Mutating a nanobody against a Planctomycetales protein

The target is a transport-associated domain protein from Planctomycetales.

Target sequence: MASSEAKDIPQQARTALSNSSIHALREVSVELTSEAIVLSGRVATFYHKQLAQEVVRTVLNDYPLVNSIHVEYADSH

Starting nanobody, numbered sequentially rather than by an antibody scheme: QVQLQESGGGLVQAGGSLRLSCAASGRTSNILLMGWFRQAPGKEREFVATISWGDGITYYTDSVKGRFTISRDNAKNTVYLQMNSLKPDDTAVYYCAALYVSYGSSGGPVFHEYWGQGTQVTVSS

In silico complex, binder last:
Amino acid sequence: MASSEAKDIPQQARTALSNSSIHALREVSVELTSEAIVLSGRVATFYHKQLAQEVVRTVLNDYPLVNSIHVEYADSH
Amino acid sequence: QVQLQESGGGLVQAGGSLRLSCAASGRTSNILLMGWFRQAPGKEREFVATISWGDGITYYTDSVKGRFTISRDNAKNTVYLQMNSLKPDDTAVYYCAALYVSYGSSGGPVFHEYWGQGTQVTVSS
Repeated sequence: MASSEAKDIPQQARTALSNSSIHALREVSVELTSEAIVLSGRVATFYHKQLAQEVVRTVLNDYPLVNSIHVEYADSH
Repeated sequence: QVQLQESGGGLVQAGGSLRLSCAASGRTSNILLMGWFRQAPGKEREFVATISWGDGITYYTDSVKGRFTISRDNAKNTVYLQMNSLKPDDTAVYYCAALYVSYGSSGGPVFHEYWGQGTQVTVSS
């Protein structure tokens, strides 16, 4: 019974990210390790990296969070 | 909901300084993050600086590091951008943005992004 709630934490984080009106956050990946929720993926700016973190923090009470999202600077495409 | 109002833009000579302000009004207790973006004519909008509302951590795009400083005044729900050593390449419309969270009685958090109307900064050589 307690183990099923630990499995729900990554899904709650994914749901929070997918429910945002900001499409860039839907490309962020969420993994659960033995010690933390880990955010990964690529975003265009530090703003989006911080957005993803703050969104996930709203559903992660005291559970540890590691933000490993890579920031790409926009240049000529 | 939240409204954002920028001010402090204008015309300045290269090497000069400006201070932009962005005041948030409305239901401001749930702001999580604020930041500044800019867009020059014919260019994509680009990130400039951001500040986390809870812990005050800041980030800057590389081209403004050492010249621009983002700060906040929590009592006024206002974010500032101090722009020093301005260059013609800093000419753009500057936009304030905020991440806001709302809570429904039966649902989890809902995240909203708000943008200001923009303020023009023009740096002449």

All structures and outcomes here are computed predictions, and none has been measured in an experiment.

1. Problem: Would a mutant with W53S in CDR2 and Y100S in CDR3 bind better or worse than the starting design, our first incumbent? Solution: About the same, by prediction. Neither position holds a steady contact with the target before or after, which probably explains why both rings are dispensable. Elsewhere, binder I57 loses its backbone hydrogen bond to target Q50, and binder E113 leaves target I22. The incumbent stays.

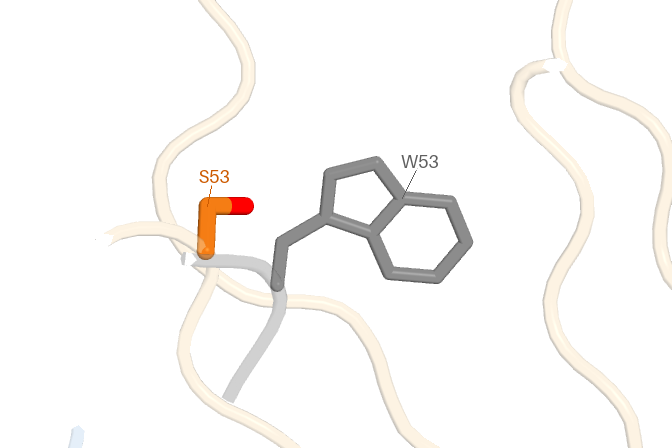
W53S, with no target residue near enough to draw; in close-ups the old side chain is gray, the new one orange and the target's residues blue. Dashes in these pictures mark polar contacts in a single prediction; the discussion ignores those that don't recur across predictions.

2. Problem: Imagine the incumbent with only I57Y, in CDR2. How would its affinity compare? Solution: Predicted affinity is roughly unchanged. I57 hydrogen-bonds to target Q50 through its backbone, whereas the tyrosine only grazes Q50. Binder S52 gains a hydrogen bond to that glutamine, perhaps making up the difference. The mutation is not kept.

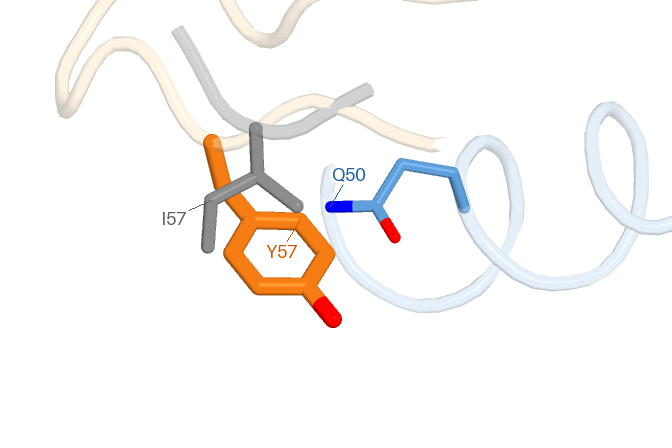
I57Y beside target Q50.

3. Problem: What is the verdict on L32Y in CDR1 together with E113Y in CDR3? Solution: Highly beneficial in the model, and this mutant becomes the incumbent. Position 32 moves its packing from target E54 to T58. E113 lies against target I22 and hydrogen-bonds to Y47; Y113 keeps I22, adds L51 and hydrogen-bonds to S20 instead. A ring plausibly suits those greasy side chains better than a charge does, while its hydroxyl can serve the serine. Binder T50 and V101 also gain packing on target F46 and T58, respectively, and the backbone of binder A98 now bonds to Y47. Neither mutation can be credited alone.

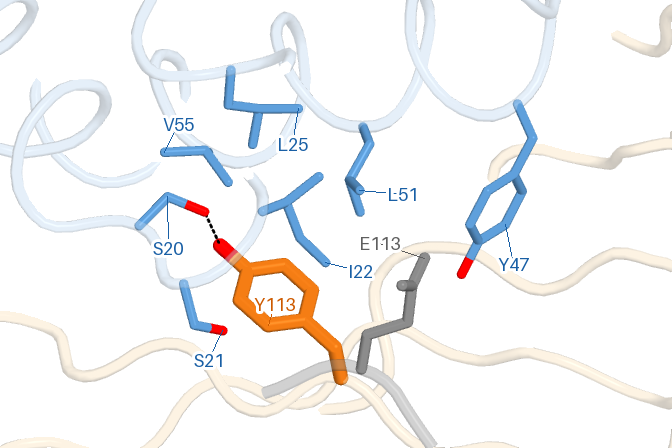
E113Y among target S20, I22, Y47 and L51.

4. Problem: Would the CDR1 mutant L33I bind better or worse than the incumbent? Solution: Far worse, the prediction says. L33 sits against Y47, Q50 and L51 on a target helix, and with isoleucine no reliable binding pose emerges. The two side chains are equally large and hydrophobic, so the site appears sensitive to shape. L33 stays.

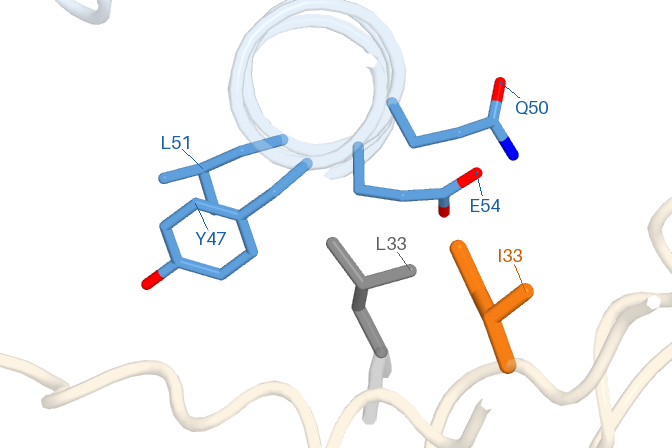
L33I facing target Y47, Q50, L51 and E54.

5. Problem: Suppose the incumbent takes I57H in CDR2 and Y113V in CDR3. How would affinity compare? Solution: It is predicted to be much lower, with no dependable placement on the target, so both are dropped. Valine lacks the hydroxyl that Y113 offers target S20, and has less reach toward I22 and L51. That seems the likelier cause, since I57 bonds to target Q50 through its backbone and tolerated tyrosine earlier, but histidine may contribute.

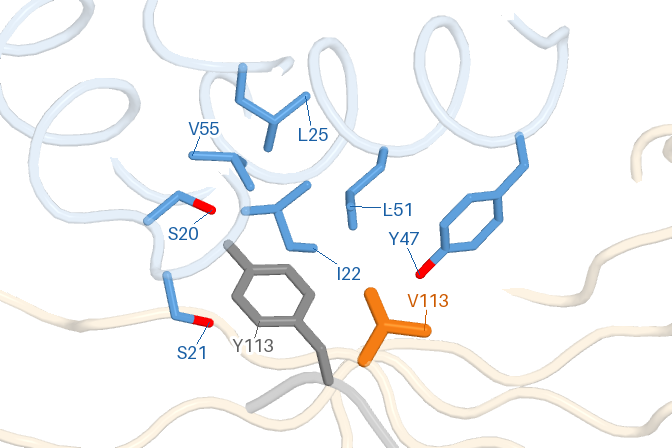
Y113V near target S20, I22 and L51.

6. Problem: What is the verdict on L33R in CDR1 with F111S in CDR3? Solution: Strongly detrimental by prediction; the complex becomes uncertain and the incumbent stands. Arginine brings a long, charged side chain to where L33 meets target Y47, Q50 and L51. Serine removes the ring that covers target A16, V55 and T58. Either could spoil a largely nonpolar contact.

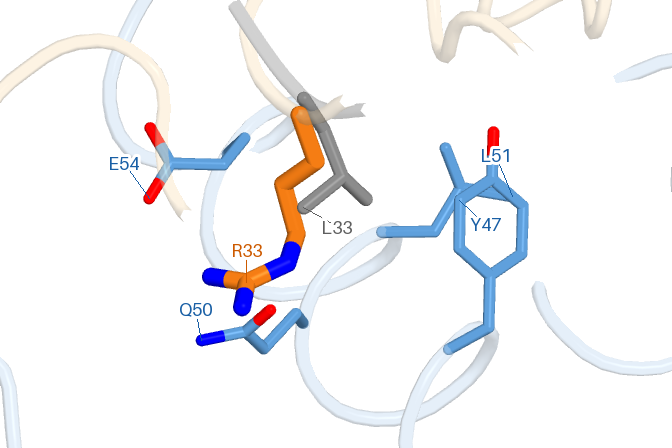
L33R laid onto the earlier design's pose, by target Y47, Q50, L51 and E54.

7. Problem: Would a mutant with Y32S in CDR1 and S52Y in CDR2 bind better or worse than the incumbent? Solution: Much worse in the model, which finds no convincing pose. Y32 rests on target T58, and a serine may be too short to do so. S52 hydrogen-bonds to target E54, and a tyrosine may be too bulky that close to the helix. Their effects cannot be separated, and neither is kept.

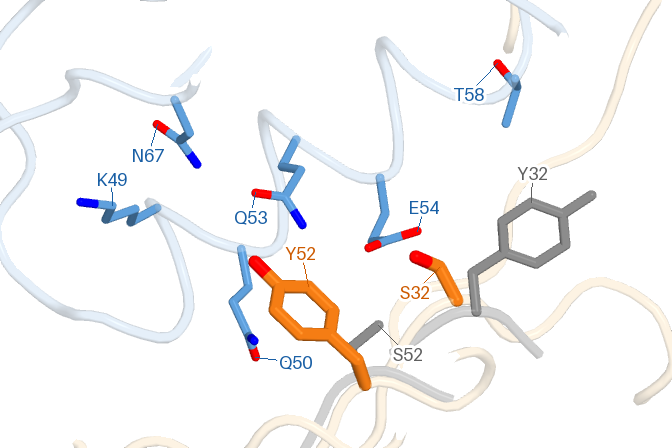
S52Y and Y32S laid onto the earlier design's pose, near target Q50, Q53, E54 and T58.

8. Problem: Picture a mutant that differs only by Y59W, in CDR2. How would its affinity compare? Solution: Expected affinity is far lower. Y59 lies against target F46 and Q50, while the tryptophan mutant has no trustworthy pose. Aromatic character is evidently not enough; the larger double ring may fit that surface poorly. Y59 stays.

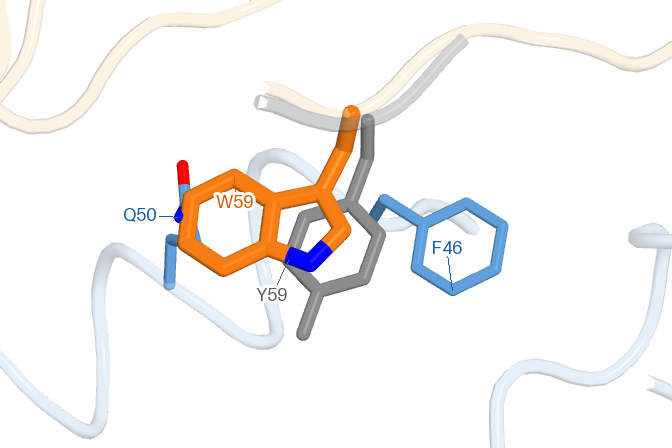
Y59W laid onto the earlier design's pose, next to target F46 and Q50.

9. Problem: What is the verdict on Y32N in CDR1 with Y113V in CDR3? Solution: Very detrimental, as computed, leaving no settled pose and the incumbent in place. The mutant gives up the tyrosine on target T58 and the tyrosine spanning target S20, I22 and L51. Y113V has now fared badly with two different partners, which casts suspicion on it without clearing the small, polar asparagine.

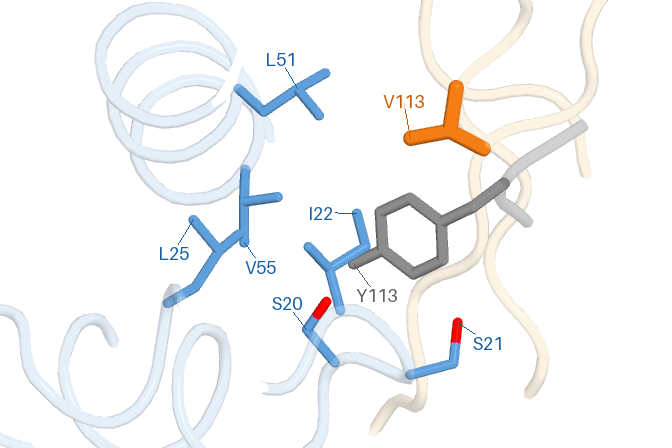
Y113V with target S20, I22, L51 and V55.

10. Problem: Would D55E in CDR2 with Y113L in CDR3 bind better or worse? Solution: The prediction is far worse, without a credible pose, and both are discarded. D55, which forms a salt bridge with target R57 in the starting design, lies near the like charge of target E54 in the incumbent. Glutamate keeps that charge on a longer arm. Leucine could suit target I22 and L51, but cannot replace the hydrogen bond from Y113 to S20. Either change may be responsible.

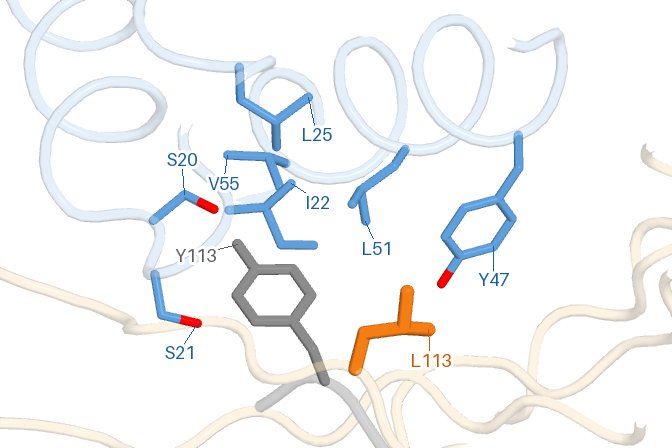
Y113L near target S20, I22 and L51.

11. Problem: Imagine P109G and Y113E, both in CDR3. How would affinity compare with the incumbent's? Solution: Modelled affinity is much lower, and the mutant cannot be placed reliably. Glycine removes the proline ring that touches target T58 and probably loosens the loop. Glutamate trades the tyrosine's contacts with target S20, I22 and L51 for the original charge beside a greasy patch. Neither is carried forward.

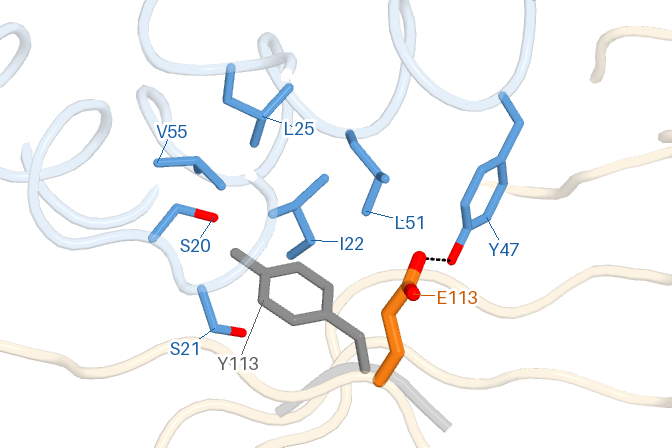
Y113E among target S20, I22, Y47 and L51.

12. Problem: What is the verdict on L33V, in CDR1? Solution: A large predicted benefit, making this the incumbent. Valine keeps the leucine's contacts with target Y47, Q50 and L51 and adds E54. In CDR2, binder I51 and S52 gain backbone hydrogen bonds to Q50, and S52 also packs against it, although binder Y32 leaves target T58. The smaller side chain may let the nanobody settle closer to the helix. Isoleucine branches at the same carbon as valine, so its extra bulk, combined with that shape, may be what counted against it.

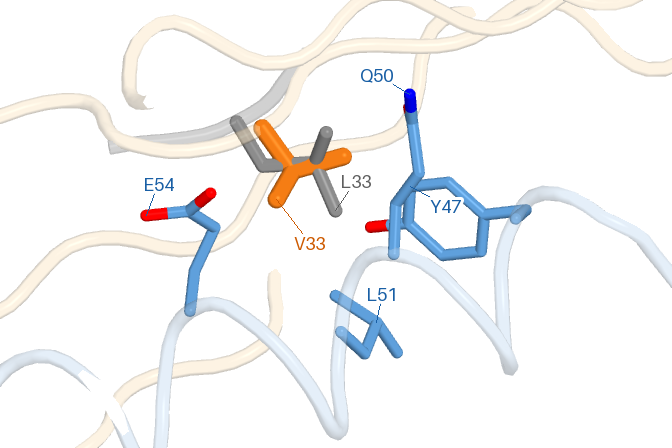
L33V facing target Y47, Q50, L51 and E54.

13. Problem: Would the CDR3 mutant V101Y bind better or worse than the incumbent? Solution: Far worse, according to the model. V101 rests against target T58, and with tyrosine there the pose is no longer well defined. A space that suits compact valine may have no room for a ring. V101 stays.

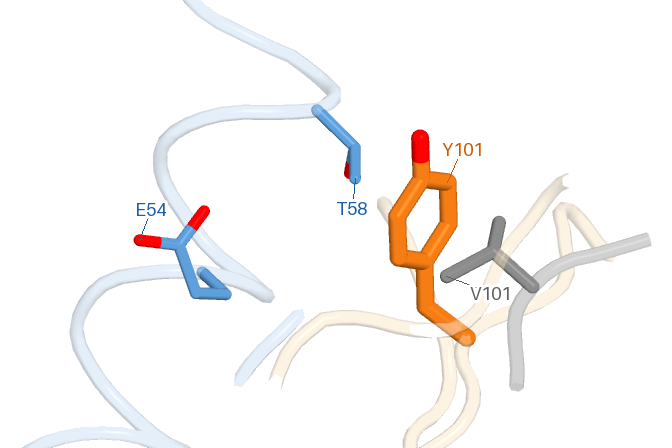
V101Y laid onto the earlier design's pose, by target E54 and T58.

14. Problem: Suppose the mutant carries I51M in CDR2 and P109S in CDR3. How would its affinity compare? Solution: Predicted affinity falls steeply, no firm pose appears, and both are dropped. I51 bonds to target Q50 through its backbone, which methionine shares, so that contact does not explain the result. Serine would give up the proline's stiffness and its packing on target T58. Proline may matter here, but both of its replacements came with a second mutation.

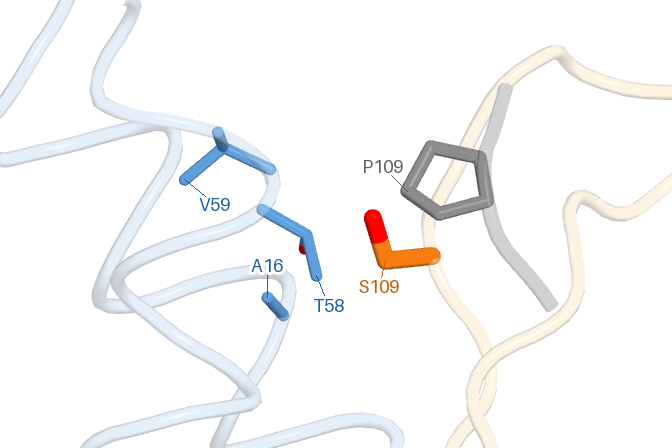
P109S laid onto the earlier design's pose, near target A16, T58 and V59.

15. Problem: What is the verdict on S52T, in CDR2? Solution: Strongly detrimental in the prediction, with no reliable pose. S52 packs against target Q50, bonds to it through the backbone and also hydrogen-bonds to target E54. Threonine keeps the hydroxyl but adds a methyl group, which may crowd this snug spot given the incumbent's surrounding side chains. The incumbent stands.

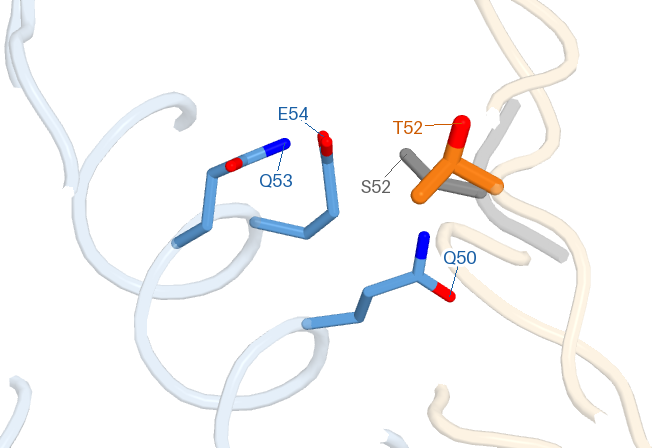
S52T laid onto the earlier design's pose, beside target Q50, Q53 and E54.

16. Problem: Would Y32L in CDR1 together with S52T in CDR2 bind better or worse? Solution: Better, by prediction, and the mutant becomes the incumbent. The restored leucine packs on target E54, as Y32 does in the previous incumbent. T52 keeps the serine's backbone bond and packing with target Q50, but packs on E54 rather than hydrogen-bonding to it. The gain comes despite lost contacts between binder D55 and target Q53, binder V101 and target T58, and binder F111 and target A16. Because S52T alone fares so badly, its effect depends on position 32; with both residues meeting E54, the smaller leucine may leave room for the methyl group. Y32L is not tested alone.

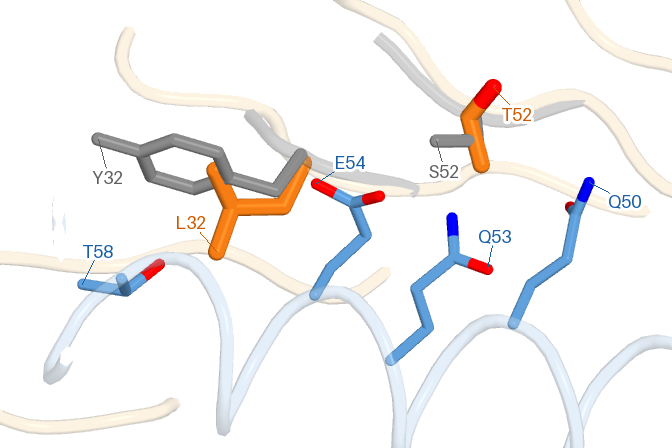
S52T and Y32L near target Q50, Q53, E54 and T58.

This last mutant is the best overall. It differs from the start by L33V, S52T and E113Y, has a confidently modelled interface, and is predicted to bind far better.

Final sequence: QVQLQESGGGLVQAGGSLRLSCAASGRTSNILVMGWFRQAPGKEREFVATITWGDGITYYTDSVKGRFTISRDNAKNTVYLQMNSLKPDDTAVYYCAALYVSYGSSGGPVFHYYWGQGTQVTVSS

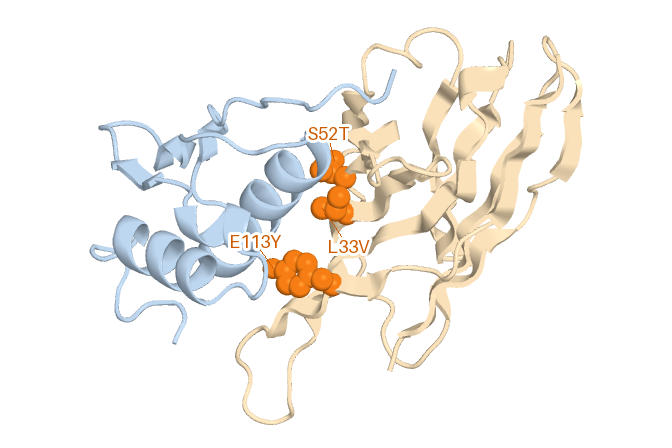
The whole final complex, with the target pale blue, the binder pale orange and the side chains that differ from the start as orange spheres.

What does this target want from a binder? The predictions favor close, mostly nonpolar cover of its helical face from F46 to V59. Binder V33 sits centrally against target Y47, Q50, L51 and E54, where a small hydrophobic side chain does best. Framework aromatics F37 and F47 meet target Y47, and binder Y59 covers target F46 and Q50. Target Q50 also takes hydrogen bonds from binder T50 and the backbones of I51, T52 and I57. At target E54, the favored binder pairing is L32 with T52, while acidic D55 forms a salt bridge with target R57.

In CDR3, the predictions favor keeping L99 on target L51, P109 on T58 and the ring of F111 across V55, T58 and V59. At binder position 113 they favor tyrosine, which combines packing on target I22 and L51 with a hydrogen bond to S20, although every change there came with another mutation. They argue against isoleucine at binder position 33, larger rings at 59 or 101, and threonine at 52 while 32 is tyrosine.